# Fitting a minibinder to a DUF1040 family protein

How do you cover a greasy surface when charges lie all around it? Nonpolar side chains favor burial, but a charged group shut away from water needs a partner in return. A mostly helical site on a DUF1040 family protein from Herbaspirillum sp. SJZ107 poses this problem, mixing isoleucine, leucine and tyrosine with arginines and acids.

The target, possibly one domain of the full protein: MPTMRDPARIDEVLKLLREVWTLEPDLRLGQLIYNAARISEPGLSDVFSIEDSSLYKGLARYLEQIQVDRSLKPTNE

The starting binder, 80 residues long: QRMTRRERLADLEERGFAQIASERPDEREVQKIIEELESFYEPLTREIERQPFDEELERDRDNVANLLRLMRRLYRQLSA

Here is the predicted structure of the unmutated complex.
Amino acid sequence: MPTMRDPARIDEVLKLLREVWTLEPDLRLGQLIYNAARISEPGLSDVFSIEDSSLYKGLARYLEQIQVDRSLKPTNE
Amino acid sequence: QRMTRRERLADLEERGFAQIASERPDEREVQKIIEELESFYEPLTREIERQPFDEELERDRDNVANLLRLMRRLYRQLSA
């Protein structure tokens, strides 16, 4: 049976991506995507193959890690 | 057996992201990876100063800096 991906995921992924990238503005977009992919699938050898659901999960974990770290840092950093 | 720069970075990335993705990261292994990345970073900076238009060297330094940023973040959480 043909498989169609849900277009509603696009806004969800992009909103999360924007949120992470806003907190990591010095990273190139490709670096950000690579980091998220490797956080979800640490053995991943090729980002081309990652499923959107896995990338979304990685972005969510990445955001959580950034937010926890920001709660530990002095406010002037 | 000698490892190339790319092979050493790939090894550090595999080990580093395994820790970053882990539910129970090992603080000592994270610290060890950080030390290895720091020893990697300094020679790259010197080489880039000698070859400022080498995109591969710039990308290698960026990749090391990226992983180092993530590993230091993890280390801060583990040592807090």
């Amino acid at each position: 049976m043909p498989t169609m991906r849900d277009p509603a995921r696009i806004d969800e992924v992009l909103k999360l991506l924007r949120e992470v990238w806003t907190l990591e503005p010095d990273l190139r977009l490709g670096q950000l995507i690579y980091n998220a992919a490797r956080i979800s699938e640490p053995g991943l050898s090729d980002v081309f193959s990652i499923e959107d659901s896995s990338l979304y999960k990685g972005l969510a974990r990445y955001l959580e890690q950034i937010q926890v770290d920001r709660s530990l840092k002095p406010t002037n950093e | 057996q000698r490892m190339t720069r790319r092979e050493r970075l790939a090894d550090l990335e595999e080990r580093g992201f395994a820790q970053i993705a882990s539910e129970r990261p090992d603080e000592r292994e994270v610290q060890k990876i950080i030390e290895e990345l720091e020893s990697f970073y300094e020679p790259l900076t010197r080489e880039i100063e000698r070859q400022p238009f080498d995109e591969e060297l710039e990308r290698d330094r960026d990749n090391v800096a990226n992983l180092l940023r993530l590993m230091r973040r993890l280390y801060r959480q583990l040592s807090a």

All structures and binding effects here come from computation, not experiment.

The binder presents its first and third helices. On the first, F17 lies against target Y34, N35, R38 and P42, and I20 against target I39. On the third, R69, R73 and R76 reach the target's acids E24 and D69. Each mutant is compared with the current lead, initially this starting design.

## Q77->I

Is the interaction likely to be reinforced by Q77->I? Yes, it is predicted to strengthen. Late in the third helix, glutamine hydrogen-bonds to the backbone of target Q65 and touches V68. Isoleucine gives up that bond and rests against Q65, V68 and D69, so broader nonpolar contact appears to be worth more here. This mutant becomes the current lead.

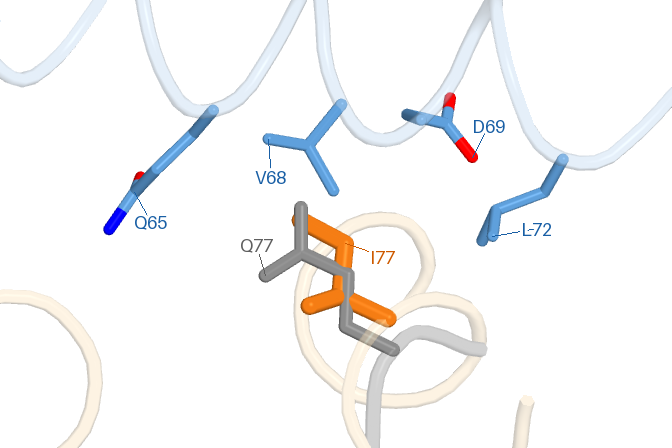
Q77->I beside target Q65, V68, D69 and L72, with the old side chain gray, the new one orange and target residues blue. Dashes in these pictures mark polar contacts in a single prediction; the text follows the consensus of the predictions, so the two can differ.

## R73->Y

If you tried R73->Y, what would you anticipate? A large decline in predicted binding. Arginine bridges target E24 and D69 while lying along Q65, I66 and D69. Tyrosine hydrogen-bonds to E24 but forms no salt bridge, and binder I20 and I77 lose contacts with target Q65 and D69, respectively. The rigid ring may fit poorly, and arginine stays.

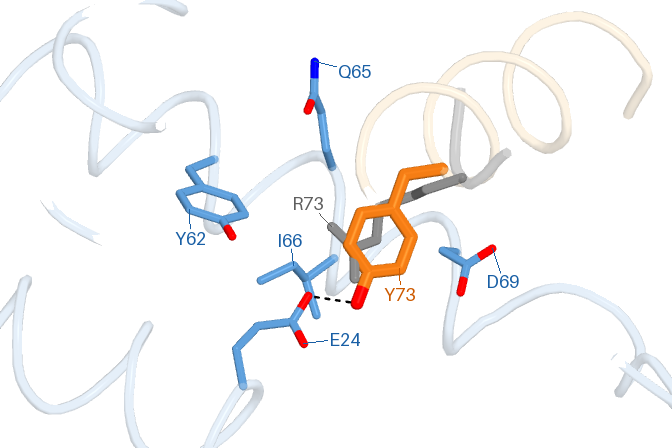
R73->Y among target E24, Q65, I66 and D69.

## R73->G

Is the R73->G mutant going to bind worse? Yes, far worse in the model. Glycine only grazes target Q65 and D69, both salt bridges vanish, and binder I20 loses its backbone bond to Q65. Glycine offers the acids no polar side chain and may also loosen the helix. The edit is dropped.

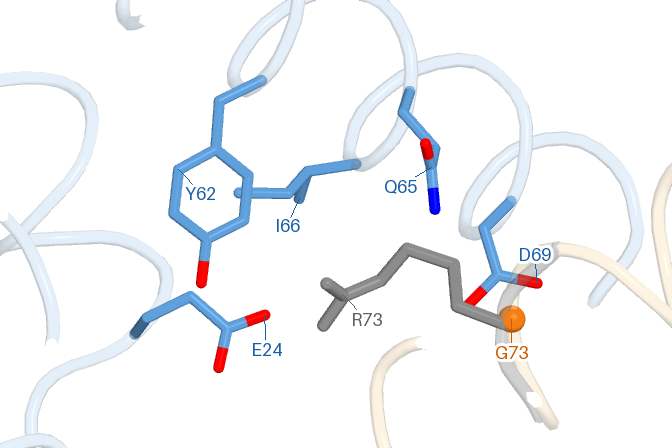
R73->G near target E24, Q65 and D69.

## R73->H

What is the net effect of R73->H? A large computed loss. Histidine hydrogen-bonds to both target E24 and D69, but no longer lies against Q65 or I66. Short and mostly neutral, the ring seems a poor substitute for a flexible, charged chain, so we keep arginine.

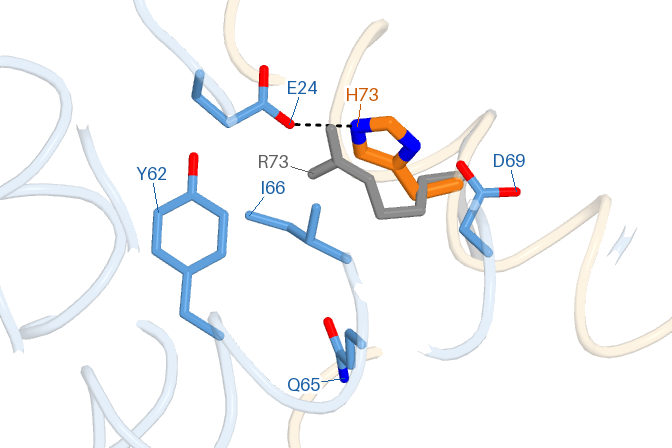
R73->H with target E24, Q65, I66 and D69.

## A80->L

Does A80->L help or hurt? It hurts predicted binding. The binder's last residue touches target L72 as either alanine or leucine, so the extra bulk finds no new partner. The contacts do not explain the loss, and alanine remains.

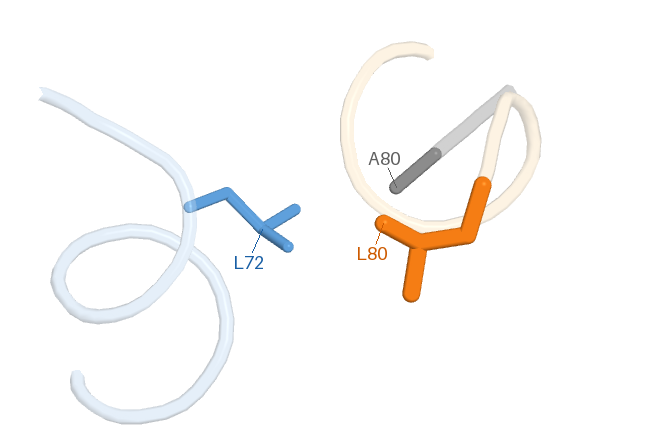
A80->L next to target L72.

## R73->S

Does the R73->S mutant show enhanced affinity? No, its modelled affinity is comparable. Serine trades the salt bridges for hydrogen bonds to target Q65 and D69. Elsewhere, binder E14 and A18 pick up target G43 and P42, and binder L70 gains a backbone bond to Q65, while I20 loses its bond and A21 leaves P42.

This rearrangement may compensate, which suggests that losing the salt bridges need not be costly in every setting. The current lead is unchanged.

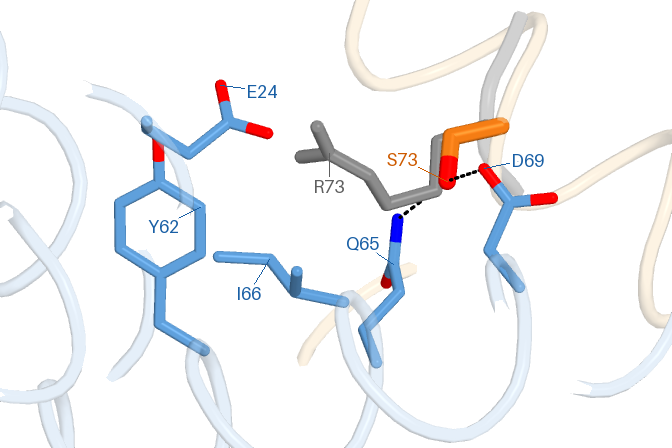
R73->S among target E24, Q65 and D69.

## N66->V

Is the interaction likely to be reinforced by N66->V? No, it is expected to stay much as it is. This third-helix residue exchanges a hydrogen bond to target N35 for contact with L27. Binder R69 gains a salt bridge to target D26, while binder F17 slips off target Y34. The changes seem to cancel, and asparagine is retained.

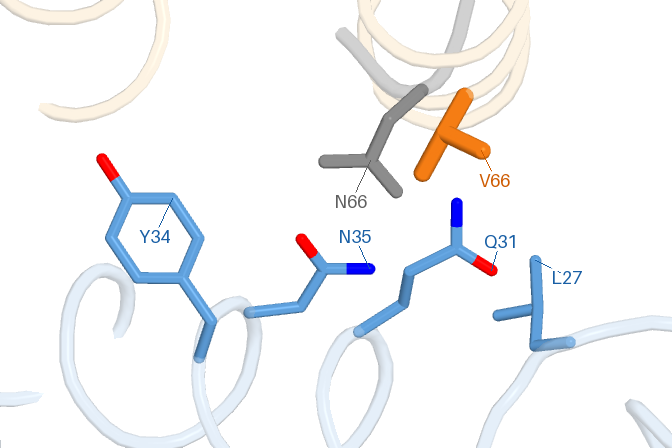
N66->V near target L27, Q31 and N35.

## I20->L

If you tried I20->L, what would you anticipate? An improvement in predicted binding. Both residues sit against target I39 and make backbone hydrogen bonds to R61 and Q65, so the contacts do not explain the gain. Leucine branches farther from the backbone and generally suits helices better, which may ease the fit. The current lead now carries L20 and I77.

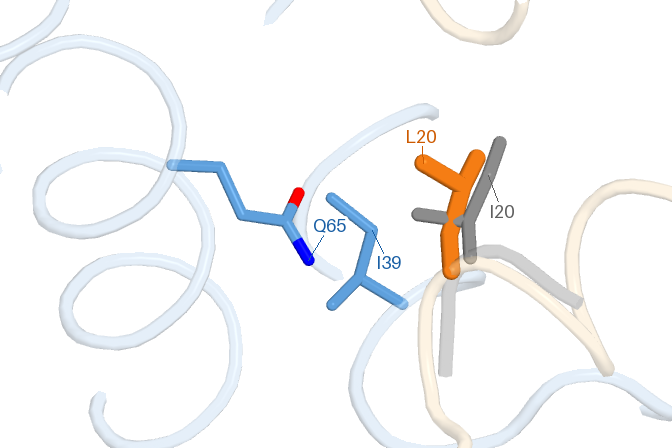
I20->L beside target I39 and Q65.

## R73->S with L20 in place

Is the R73->S mutant going to bind worse in this background? Yes, the prediction is worse. Serine replaces arginine's two salt bridges with a hydrogen bond to target D69 alone. Binder A21 gains a backbone bond to target R61, but L20 loses its own to Q65. Most of the earlier compensating contacts are absent, which may explain the difference, and arginine stays.

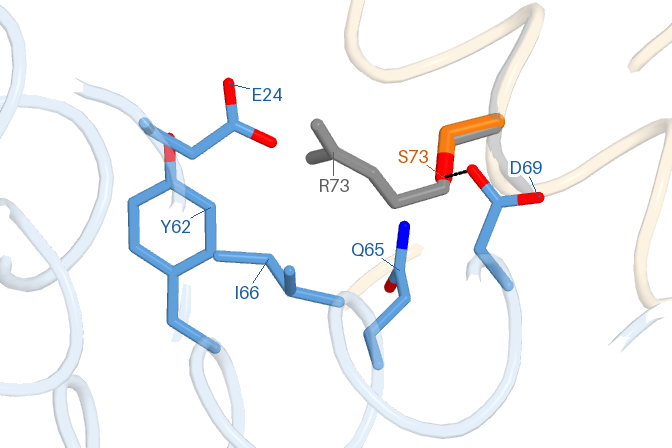
R73->S in the L20 background, near target E24, Q65 and D69.

## R28->A

What is the net effect of R28->A in the binder? Essentially none is predicted. Neither side chain at this second-helix position keeps any contact with the target, so there is little to gain or lose. The edit is not adopted.

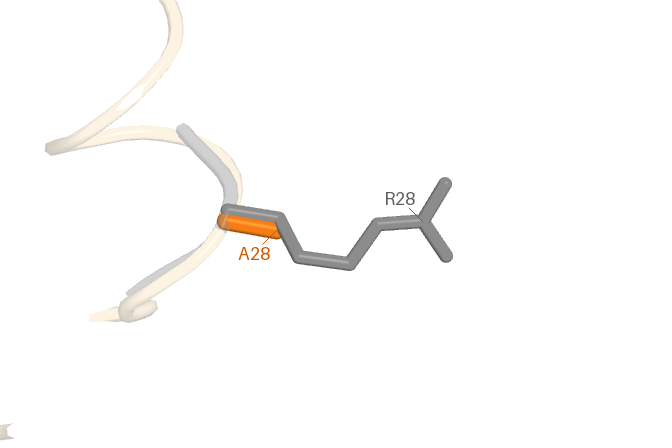
Binder R28->A, with no target residue close enough to draw.

## Q1->S

Does Q1->S help or hurt? Neither, by the calculation. The binder's first residue has no lasting target contact before or after the edit, and we keep glutamine.

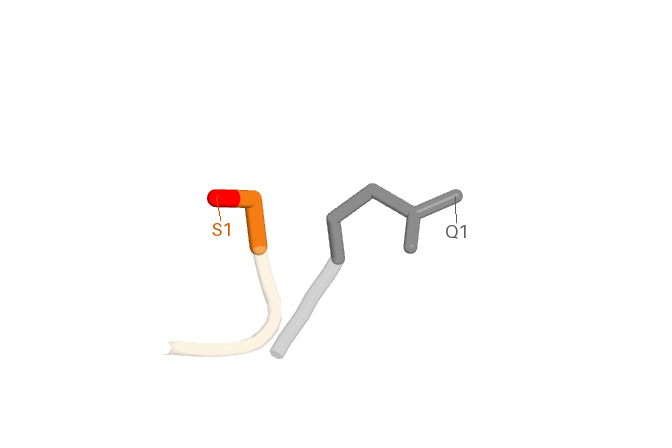
Q1->S, with no target residue near enough to show.

## N66->F

Does the N66->F mutant show enhanced affinity? No, its predicted affinity is greatly diminished. The hydrogen bond to target N35 gives way to ring contacts with D26, L27 and Q31, and binder R69 again pairs with target D26. Valine loses the same bond harmlessly, so the likelier trouble is a bulky ring among mostly polar neighbors. Asparagine remains.

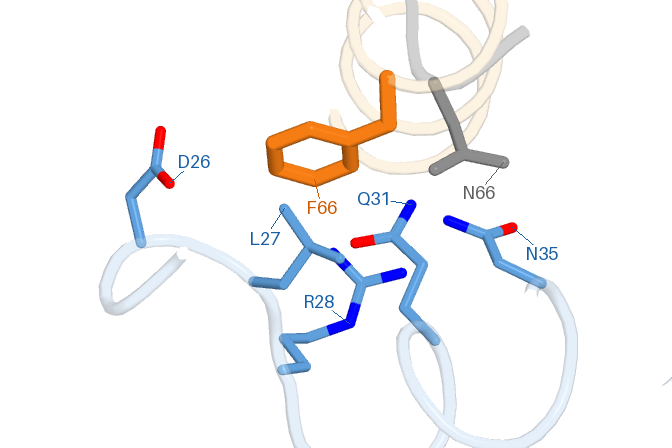
N66->F among target D26, L27, Q31 and N35.

## I48->V

Is the interaction likely to be reinforced by I48->V? No, it is probably left as is. This second-helix residue loses one carbon and holds no target contact in either form. Binder E13 gains some packing against target Y34, to no evident benefit, and the edit is set aside.

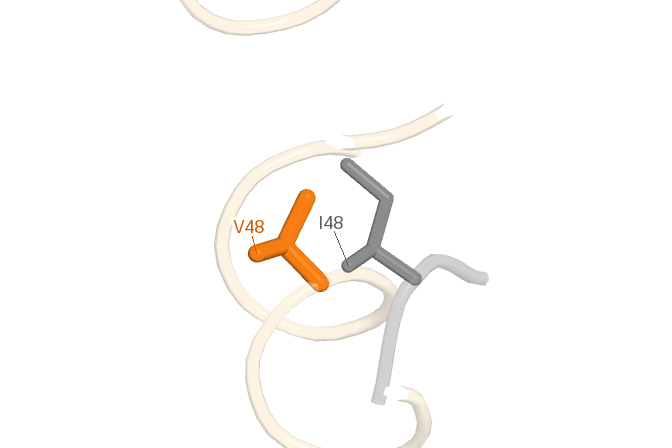
I48->V, with no target residue in drawing range.

## R2->P

If you tried R2->P, what would you anticipate? Essentially no change in computed binding. Proline removes a charge and stiffens the binder's opening loop, but neither residue engages the target. The current lead stands.

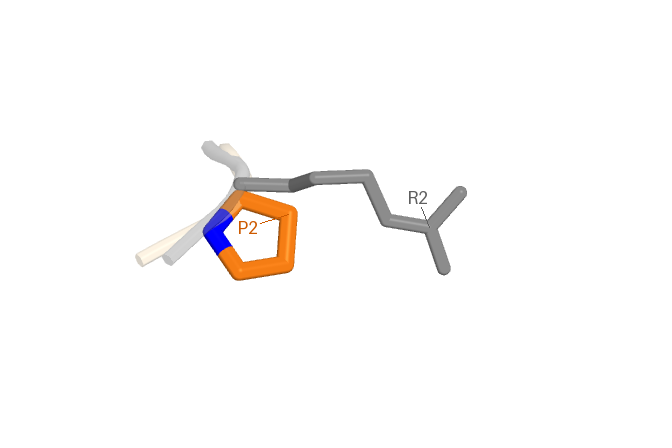
R2->P, with no target residue close enough to appear.

## A21->V

Is the A21->V mutant going to bind worse? Yes, it is predicted to bind far worse. Alanine, at the end of the first helix, touches target P42. Valine adds contact with I39 and a backbone bond to R61, and binder D62 gains a hydrogen bond to target Q31. Those gains do not explain the loss, though a branched side chain may strain a close fit. We keep alanine.

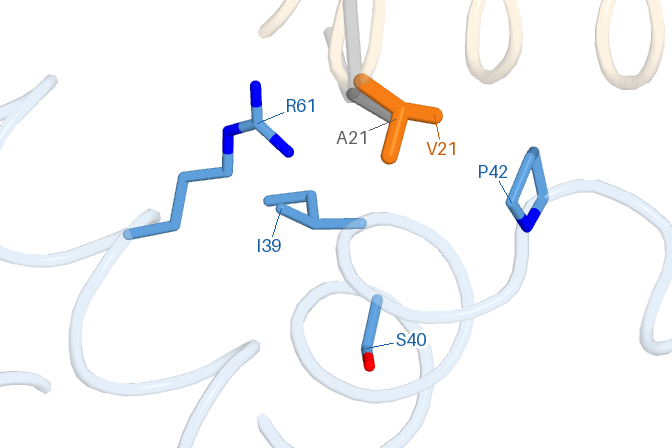
A21->V beside target I39, P42 and R61.

## F17->L

What is the net effect of F17->L? A large loss in modelled binding. Phenylalanine spans target Y34, N35, R38, I39 and P42, whereas leucine reaches only the first three. Binder E13 also loses its links to Y34 and R38, binder N66 loses its bond to N35, and binder R59 comes near the like charge of target R28.

New contacts from binder A21 to target I39 and R61 do not make up the difference. The broad ring appears to hold its neighbors in position, and it stays.

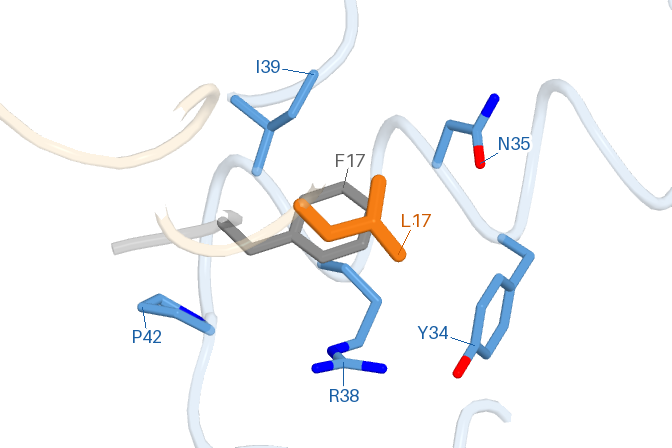
F17->L against target Y34, N35, R38, I39 and P42.

## R73->H with L20 in place

Does R73->H help or hurt in this background? It hurts predicted binding badly. Hydrogen bonds again replace the salt bridges to target E24 and D69, and packing against Q65 and I66 disappears. Extra contact between binder R76 and target D69 seems small compensation, and the edit is dropped.

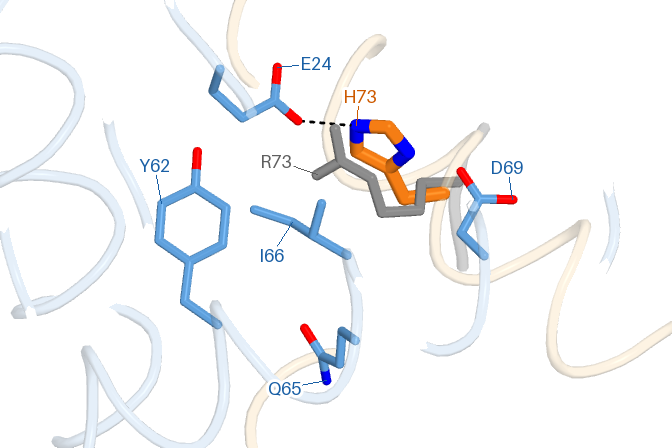
R73->H in the L20 background, with target E24, Q65, I66 and D69.

## E23->D

Does the E23->D mutant show enhanced affinity? No, the prediction is comparable. In the loop after the first helix, glutamate only brushes target R61, while aspartate forms a salt bridge with it. Competition from water may offset the pairing, and glutamate is retained.

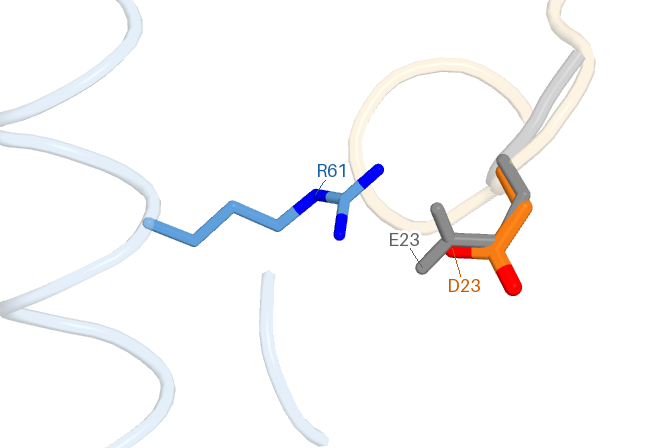
E23->D next to target R61.

## What this target asks of a binder

The best design combines Q77->I and I20->L. It is predicted to bind far better than the start, and its interface is modelled with confidence.

Its sequence: QRMTRRERLADLEERGFAQLASERPDEREVQKIIEELESFYEPLTREIERQPFDEELERDRDNVANLLRLMRRLYRILSA

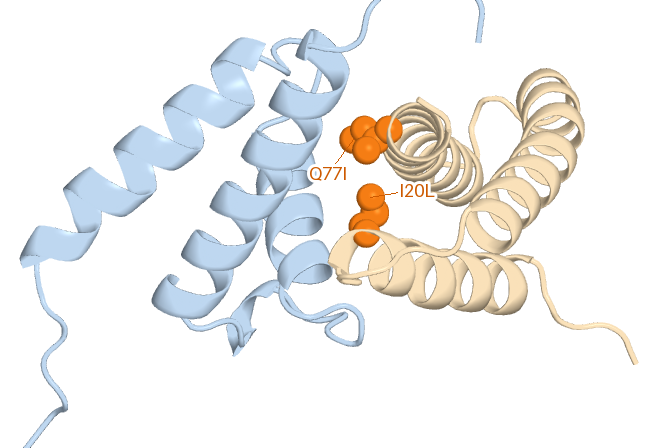
The final complex, with the target pale blue, the binder pale orange and the side chains that differ from the start as orange spheres.

On the binder's first helix, the predictions favor a broad aromatic ring at 17, leucine at 20 against target I39, and a small alanine at 21 beside target P42. On the third, they favor isoleucine at 77 by target V68 and arginine at 73 between target E24 and D69. Serine matches that arginine only before L20 is introduced. Position 66 accepts a modest side chain, polar or nonpolar.

Binder E13, D62, R69 and R76 pair with target R38, R28, E24 and D69, respectively, and binder L70 rests on target N35 and Y62, though no edit tests these positions.

The predictions argue against rings at 66 or 73, glycine at 73, leucine in place of F17, and added bulk at 21 or 80. Edits away from the interface change little, and within it, fit appears to matter more than the number of contacts.